# Mutating a nanobody against a bacterial CENP-V/GFA domain protein

The nanobody covered a surface made of a loop, the short helix that follows it, and a neighbouring patch of strand and loop on a bacterial CENP-V/GFA domain-containing protein. Every structure and binding outcome described here was computed, and none was measured.

Target sequence: MTEPNVRTGGCLCGAVRFSVPLDALHFSACHCAMCRRWGGGPMLAVDATAPVTWQGEDAIGRYRSSERAERCFCKHCGTSLFYYSIKKGQTVLNLGAFDDQDDFTMESQIFIDEKPPGYSFANETPTLTAADVYALYAADPS

Starting nanobody: QVQLVESGGGLVQAGGSLRLSCAASGSIADIELLGWYRQAPGKQRELVAAIFKHGRPLYADSVKGRFTLSRDNAKNTVYLQMNSLKPEDTAVYYCNVFRKGRYWGQGTQVTVSS

The predicted pose of the binder on its target:
Amino acid sequence: MTEPNVRTGGCLCGAVRFSVPLDALHFSACHCAMCRRWGGGPMLAVDATAPVTWQGEDAIGRYRSSERAERCFCKHCGTSLFYYSIKKGQTVLNLGAFDDQDDFTMESQIFIDEKPPGYSFANETPTLTAADVYALYAADPS
Amino acid sequence: QVQLVESGGGLVQAGGSLRLSCAASGSIADIELLGWYRQAPGKQRELVAAIFKHGRPLYADSVKGRFTLSRDNAKNTVYLQMNSLKPEDTAVYYCNVFRKGRYWGQGTQVTVSS
Repeated sequence: MTEPNVRTGGCLCGAVRFSVPLDALHFSACHCAMCRRWGGGPMLAVDATAPVTWQGEDAIGRYRSSERAERCFCKHCGTSLFYYSIKKGQTVLNLGAFDDQDDFTMESQIFIDEKPPGYSFANETPTLTAADVYALYAADPS
Repeated sequence: QVQLVESGGGLVQAGGSLRLSCAASGSIADIELLGWYRQAPGKQRELVAAIFKHGRPLYADSVKGRFTLSRDNAKNTVYLQMNSLKPEDTAVYYCNVFRKGRYWGQGTQVTVSS
């Protein structure tokens, strides 16, 4: 039997490690203001399609950034690791936290209407506005 | 350049069903995003359903469980099966694709009466 495509990663200092089976090696770029403030740029977001296995969970810091979300990082080195959607129980990992990133492809850009005008990705990808994302992913349509 | 033609709209009673079709002028197998938007009078256009090239269909919460997006690559056609229709679903429905830019059909009217 073929095992799922298991990918691994962690923080800069090694205190937090993870492994996750992924159905596809895709990411989206989130241009929303909170992602840019939290990580210093758009978040390159990998949806966990299966439960994440953690090592060093006690080193994970969590900031409740809204009623719906936590922004999670290593308490020791500050590495931004993942976004957690409380309502959906969904973990969204930073691409940069993975050990091997070369096989991932950018599928889309979201919150494109919040992107500052001073940068653009050279990739031609589909784009979704904040309203589009809220319609598809949020509990509160419109 | 992609040309899109919607069909299948009409008048239907609440609880009824309609199937919208969107015929594309070329292959849809390589199109990166396919979807349906709708616009009710006095409201902004809103995304209803979408599918990425390699992904599963995604649906707005307001239609989840009632609407089904599908495609037939051999016919270059995208479908929206709309079941359990409500008066709130009354809108012009637009087919949309992304292929080096976003392309829209001209829309098809769906009217759901009580």

Residues are numbered sequentially along each chain, not by an antibody scheme. At the start, the nanobody's CDR1 and CDR3 met the target loop around Pro126, CDR2 reached Glu107 and Ser108, and framework residues lay along the helix bearing Asp132, Ala135 and Leu136. Each step mutated the best design so far, called the reference, and was compared with it. All mutations were in the nanobody.

Step 1. Applied to the starting design, leucine 58 to isoleucine, tyrosine 59 to arginine and phenylalanine 98 to proline strongly disfavored predicted binding. In CDR2, Leu58 had rested on the target's Leu136 and Tyr59 had grazed the helix, while Phe98 in CDR3 had covered target Thr125 and Pro126. The variant had no reliable placement. Proline removes an aromatic ring and constrains the backbone, but its share of the loss could not be separated.

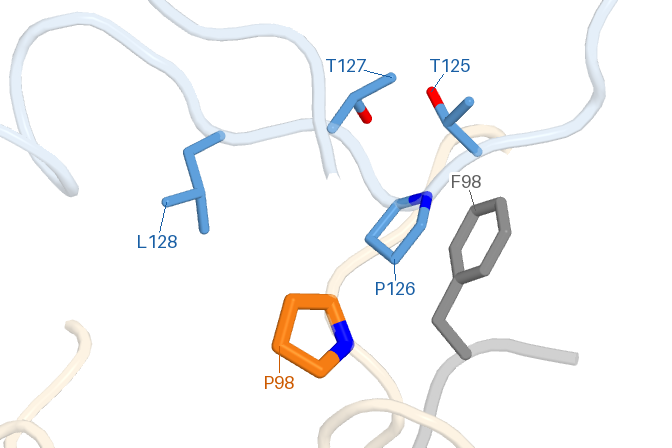
Phenylalanine 98 to proline, overlaid on the earlier pose near Thr125 and Pro126, with the old side chain gray, the new one orange and target residues blue. Only one of the repeated predictions is pictured each time, with dashes for its possible hydrogen bonds; the text goes by what most predictions agree on, which may be fewer bonds.

Step 2. Leucine 33 to isoleucine, phenylalanine 52 to aspartate and arginine 102 to leucine seemed to hurt modelled binding badly. Leu33 in CDR1 and Phe52 in CDR2 had both touched the target's Pro126, and Arg102 in CDR3 had hydrogen-bonded to the backbone of target Thr127. No dependable complex emerged. Phe52 had also lain against target Ser108 and Glu107, whose charge might repel an aspartate.

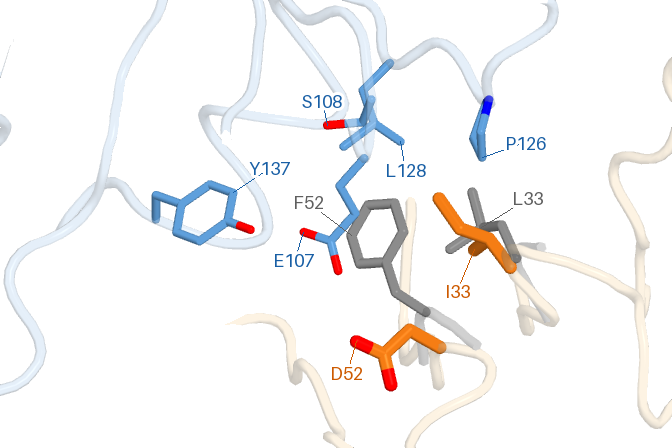
Leucine 33 to isoleucine and phenylalanine 52 to aspartate, overlaid on the earlier pose near Glu107, Ser108 and Pro126.

Step 3. Given glutamate 32 to phenylalanine, histidine 54 to glutamine and phenylalanine 98 to tyrosine, expected binding was much diminished. Glu32 in CDR1 and Phe98 had flanked the target's Pro126, whereas His54 in CDR2 had no stable partner. The pose became uncertain. Added bulk around the proline was a possible cause, though no mutation was isolated.

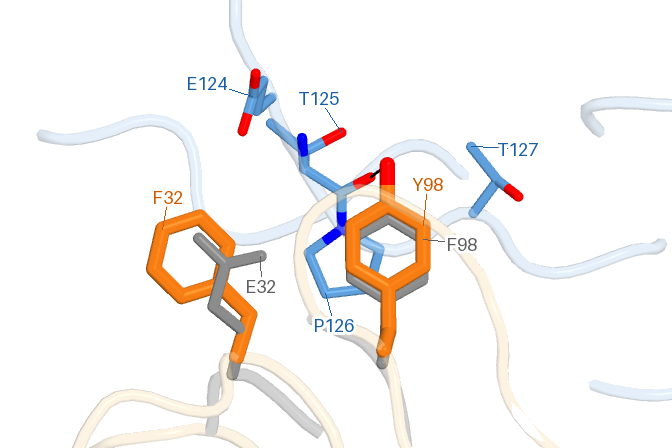
Phenylalanine 98 to tyrosine and glutamate 32 to phenylalanine, with target residues Glu124 to Thr127.

Step 4. With leucine 33 to tryptophan, the predicted interaction was reinforced. The leucine had touched only the target's Pro126, but the indole reached Leu128 as well, probably burying more of this nonpolar patch. The nanobody's Phe98 gained contact with target Glu124, although its Asp61 lost a backbone hydrogen bond to target Ala135. This variant became the reference.

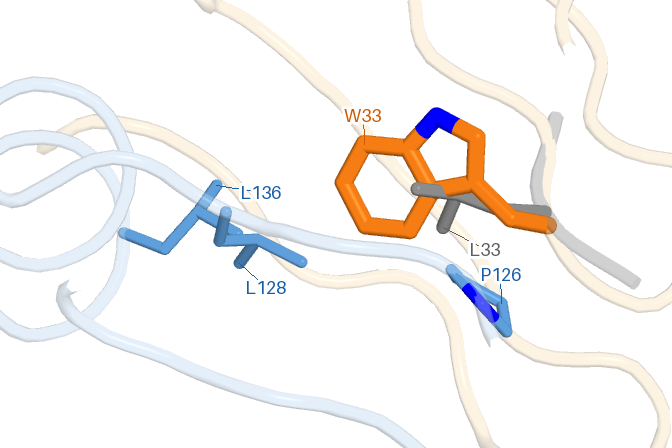
Leucine 33 to tryptophan, beside Pro126, Leu128 and Leu136.

Step 5. Applied to the new reference, alanine 50 to leucine, phenylalanine 52 to leucine and tyrosine 59 to phenylalanine sharply disfavored computed binding. Ala50 in CDR2 had sat against the target's Leu136, where a larger side chain might not fit, and Tyr59 had only brushed the helix. Phe52 lost its ring as well, and the nanobody could not be placed with confidence.

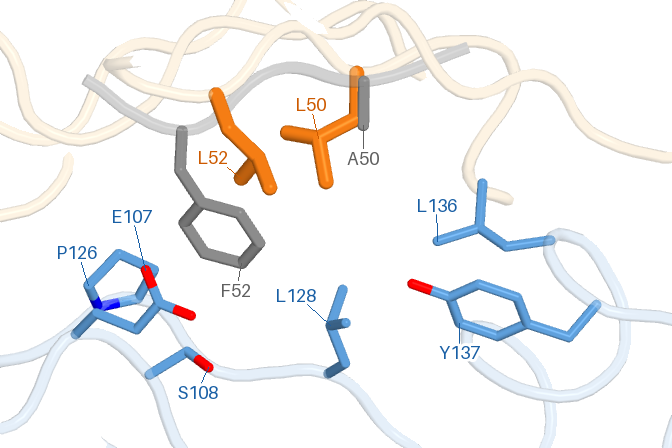
Phenylalanine 52 to leucine and alanine 50 to leucine, with Glu107, Ser108, Pro126 and Leu136.

Step 6. Phenylalanine 52 to leucine alone seemed very harmful to predicted binding. The ring had spanned the target's Glu107, Ser108 and Pro126, and leucine gave no settled pose. This mutation could therefore account for the previous result by itself, and hydrophobicity alone appeared insufficient here.

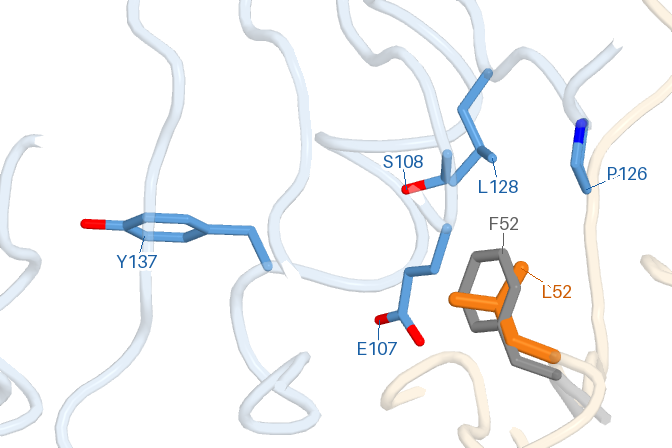
Phenylalanine 52 to leucine, near Glu107, Ser108 and Pro126.

Step 7. Given phenylalanine 52 to isoleucine, expected binding again fell steeply, with no trustworthy pose. Like leucine, isoleucine is shorter than phenylalanine and lacks its flat face, so it probably could not bridge from the target's Ser108 to Pro126.

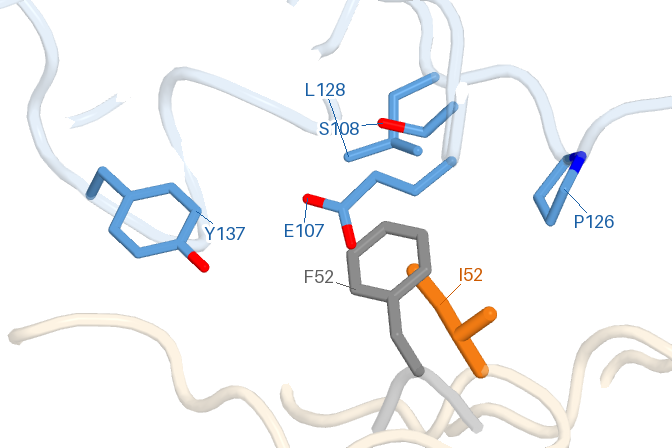
Phenylalanine 52 to isoleucine, near Glu107, Ser108 and Pro126.

Step 8. With phenylalanine 52 to glutamine, leucine 58 to histidine and phenylalanine 98 to leucine, the modelled interaction was severely undermined. Polar groups replaced the nonpolar side chains facing the target's Ser108 and Leu136, and the ring over target Glu124 to Pro126 was gone. No clear docking remained. Losing Phe52 might have sufficed, so little could be inferred about the other positions.

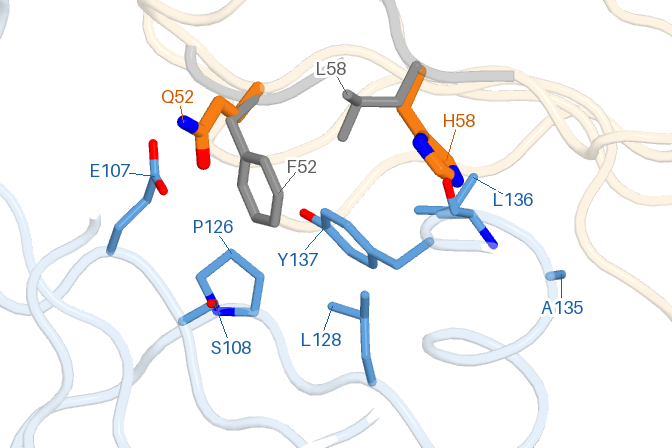
Phenylalanine 52 to glutamine and leucine 58 to histidine, overlaid on the earlier pose near Glu107, Ser108, Pro126 and Leu136.

Step 9. Applied alone, leucine 58 to tryptophan heavily disfavored predicted binding. Leu58 had made a leucine-to-leucine contact with the target's Leu136, and the variant found no convincing position. The space beside the helix was probably too tight for an indole.

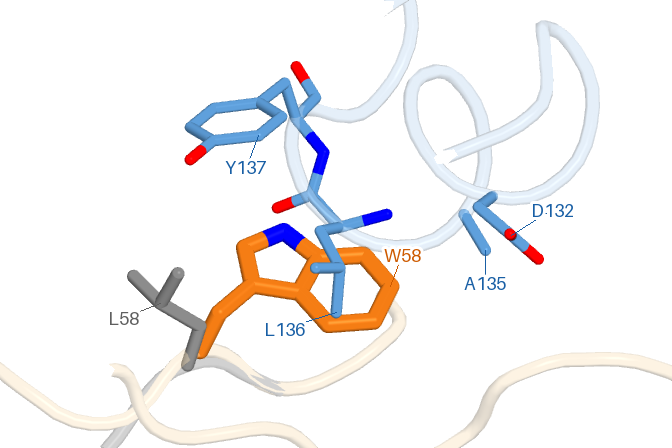
Leucine 58 to tryptophan, overlaid on the earlier pose near Asp132, Ala135, Leu136 and Tyr137.

Step 10. Phenylalanine 52 to glycine seemed to do great damage to computed binding. No side chain was left to meet the target's Glu107, Ser108 and Pro126, and the complex was poorly defined. Glycine may also have loosened CDR2.

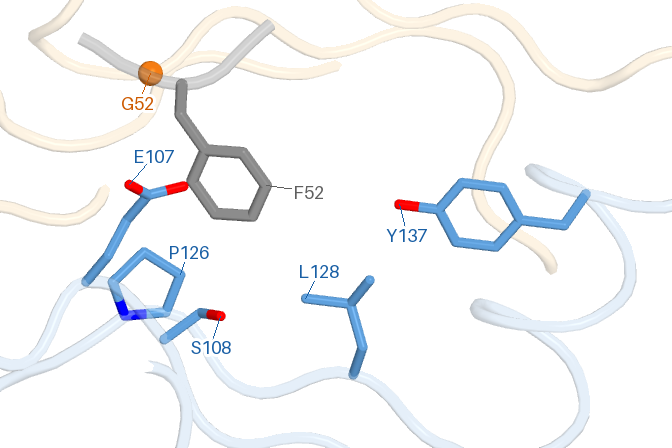
Phenylalanine 52 to glycine, near Glu107, Ser108 and Pro126.

Step 11. Given tryptophan 33 to isoleucine, expected binding was greatly reduced. The indole's cover of target Pro126 and Leu128 gave way to an unresolved pose. Since the original leucine had supported a complex, size was unlikely to be the whole reason, and isoleucine's branching near the backbone may have fitted poorly.

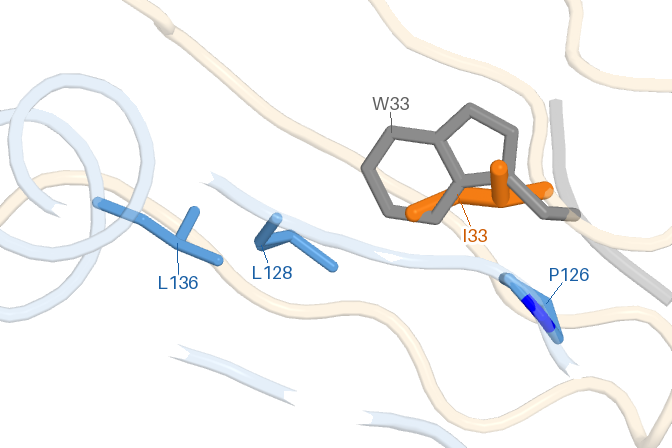
Tryptophan 33 to isoleucine, beside Pro126, Leu128 and Leu136.

Step 12. With histidine 54 to serine, tyrosine 59 to leucine and arginine 102 to tyrosine, the predicted interaction was strengthened. His54, which had come to lie against the target's His26, gave way to a serine that hydrogen-bonded to target Glu107, and the nanobody's Arg56 formed a salt bridge with that same glutamate. Tyr102 kept the bond to the Thr127 backbone and added contact with Pro126, a natural partner for an aromatic ring. Leu59 stayed peripheral. The bond from nanobody Asp61 to Ala135 returned, while nanobody Tyr37 lost its hydrogen bond to Asp132 and Phe52 slipped off Pro126. All three mutations were carried into the reference, their individual contributions unresolved.

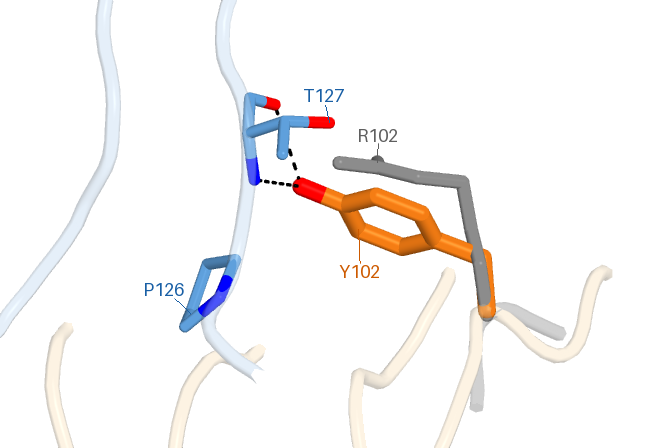
Arginine 102 to tyrosine, beside Pro126 and Thr127.

Step 13. Applied to that reference, serine 54 to methionine disfavored modelled binding. Methionine had no hydroxyl to offer the target's Glu107 and found no lasting contact, and the Arg56 salt bridge disappeared too. Phe52 regained Pro126, but Glu32 lost it. A small hydrogen-bond donor at 54 thus appeared to support the polar contacts around the glutamate.

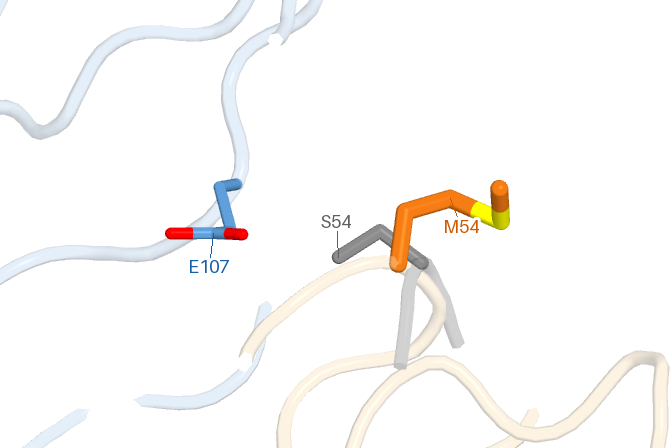
Serine 54 to methionine, near Glu107.

Step 14. Phenylalanine 52 to asparagine seemed to weaken predicted binding drastically, leaving no credible pose. Although the ring's partners in this reference were the target's polar Glu107 and Ser108, an amide could not stand in for it, again suggesting a need for a broad, flat side chain.

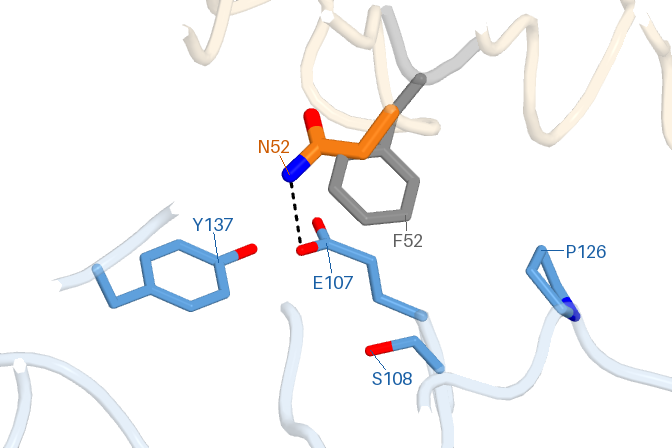
Phenylalanine 52 to asparagine, near Glu107, Ser108 and Pro126.

Step 15. Given lysine 100 to asparagine, expected binding was essentially unaltered. Both CDR3 side chains only skimmed the target's Glu124, so the positive charge apparently added little. The reference kept its lysine.

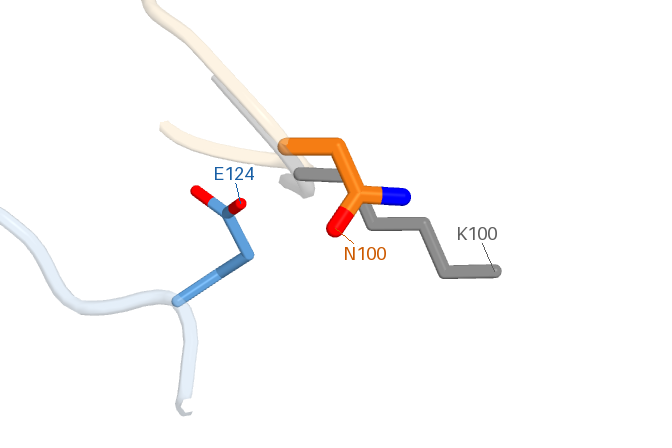
Lysine 100 to asparagine, near Glu124.

Step 16. With isoleucine 31 to phenylalanine, the computed interaction was reinforced. Neither side chain at this CDR1 position touched the target consistently, though the nanobody's Tyr37 recovered its hydrogen bond to target Asp132. Direct contacts did not explain the gain, which may have come through the shape of CDR1. Phe31 joined the reference.

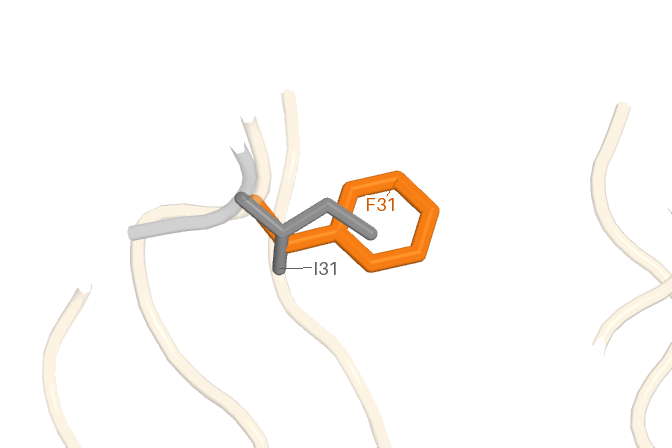
Isoleucine 31 to phenylalanine, with no target residue close enough to be drawn.

Step 17. Applied together, tryptophan 33 to tyrosine, phenylalanine 52 to glycine and phenylalanine 98 to valine strongly disfavored predicted binding. All three rings had touched the target's Pro126, and shrinking or removing them left the placement in doubt. Gly52 alone had been enough to do this earlier, so Tyr33 and Val98 could not be judged.

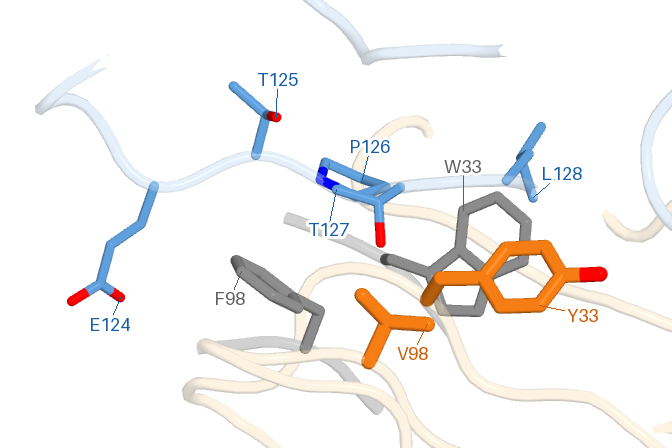
Tryptophan 33 to tyrosine and phenylalanine 98 to valine, with target residues Glu124 to Leu128.

Step 18. Arginine 99 to leucine seemed not to matter for modelled binding. Neither residue at this CDR3 position engaged the target steadily, which probably explained the tolerance. The arginine was retained.

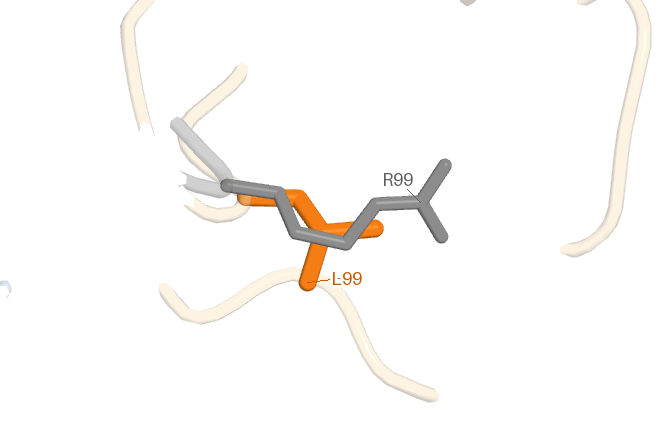
Arginine 99 to leucine, with no target residue within drawing range.

The best design was the reference from step 16, carrying Phe31, Trp33, Ser54, Leu59 and Tyr102. It had a confidently modelled interface and was predicted to bind far better than the starting nanobody.

Final nanobody: QVQLVESGGGLVQAGGSLRLSCAASGSIADFEWLGWYRQAPGKQRELVAAIFKSGRPLLADSVKGRFTLSRDNAKNTVYLQMNSLKPEDTAVYYCNVFRKGYYWGQGTQVTVSS

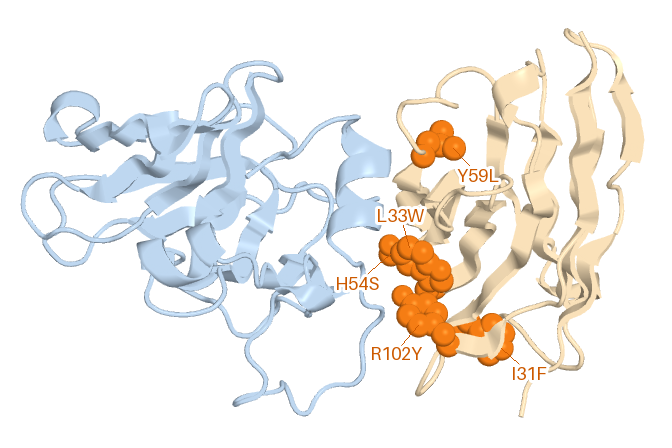
The final complex, with the target pale blue, the nanobody pale orange and side chains that differ from the start as orange spheres.

For this target, the predictions favored aromatic side chains gathered around Pro126. Tryptophan at nanobody position 33 extended to Leu128, and phenylalanine at 52 bridged to Glu107 and Ser108. Phe98 and Tyr102 completed the group, though neither was tested alone. The target's Glu107 was best served by a small donor at 54, with Arg56 alongside. Its helix suited leucine at 58 against Leu136, together with the framework contacts from Tyr37, Leu47, Ala60 and Asp61. Phenylalanine at 31 helped, apparently indirectly, while 99 and 100 tolerated the changes tried. The predictions argued against aliphatic, small or polar replacements at 52, isoleucine at 33, methionine at 54 and tryptophan at 58.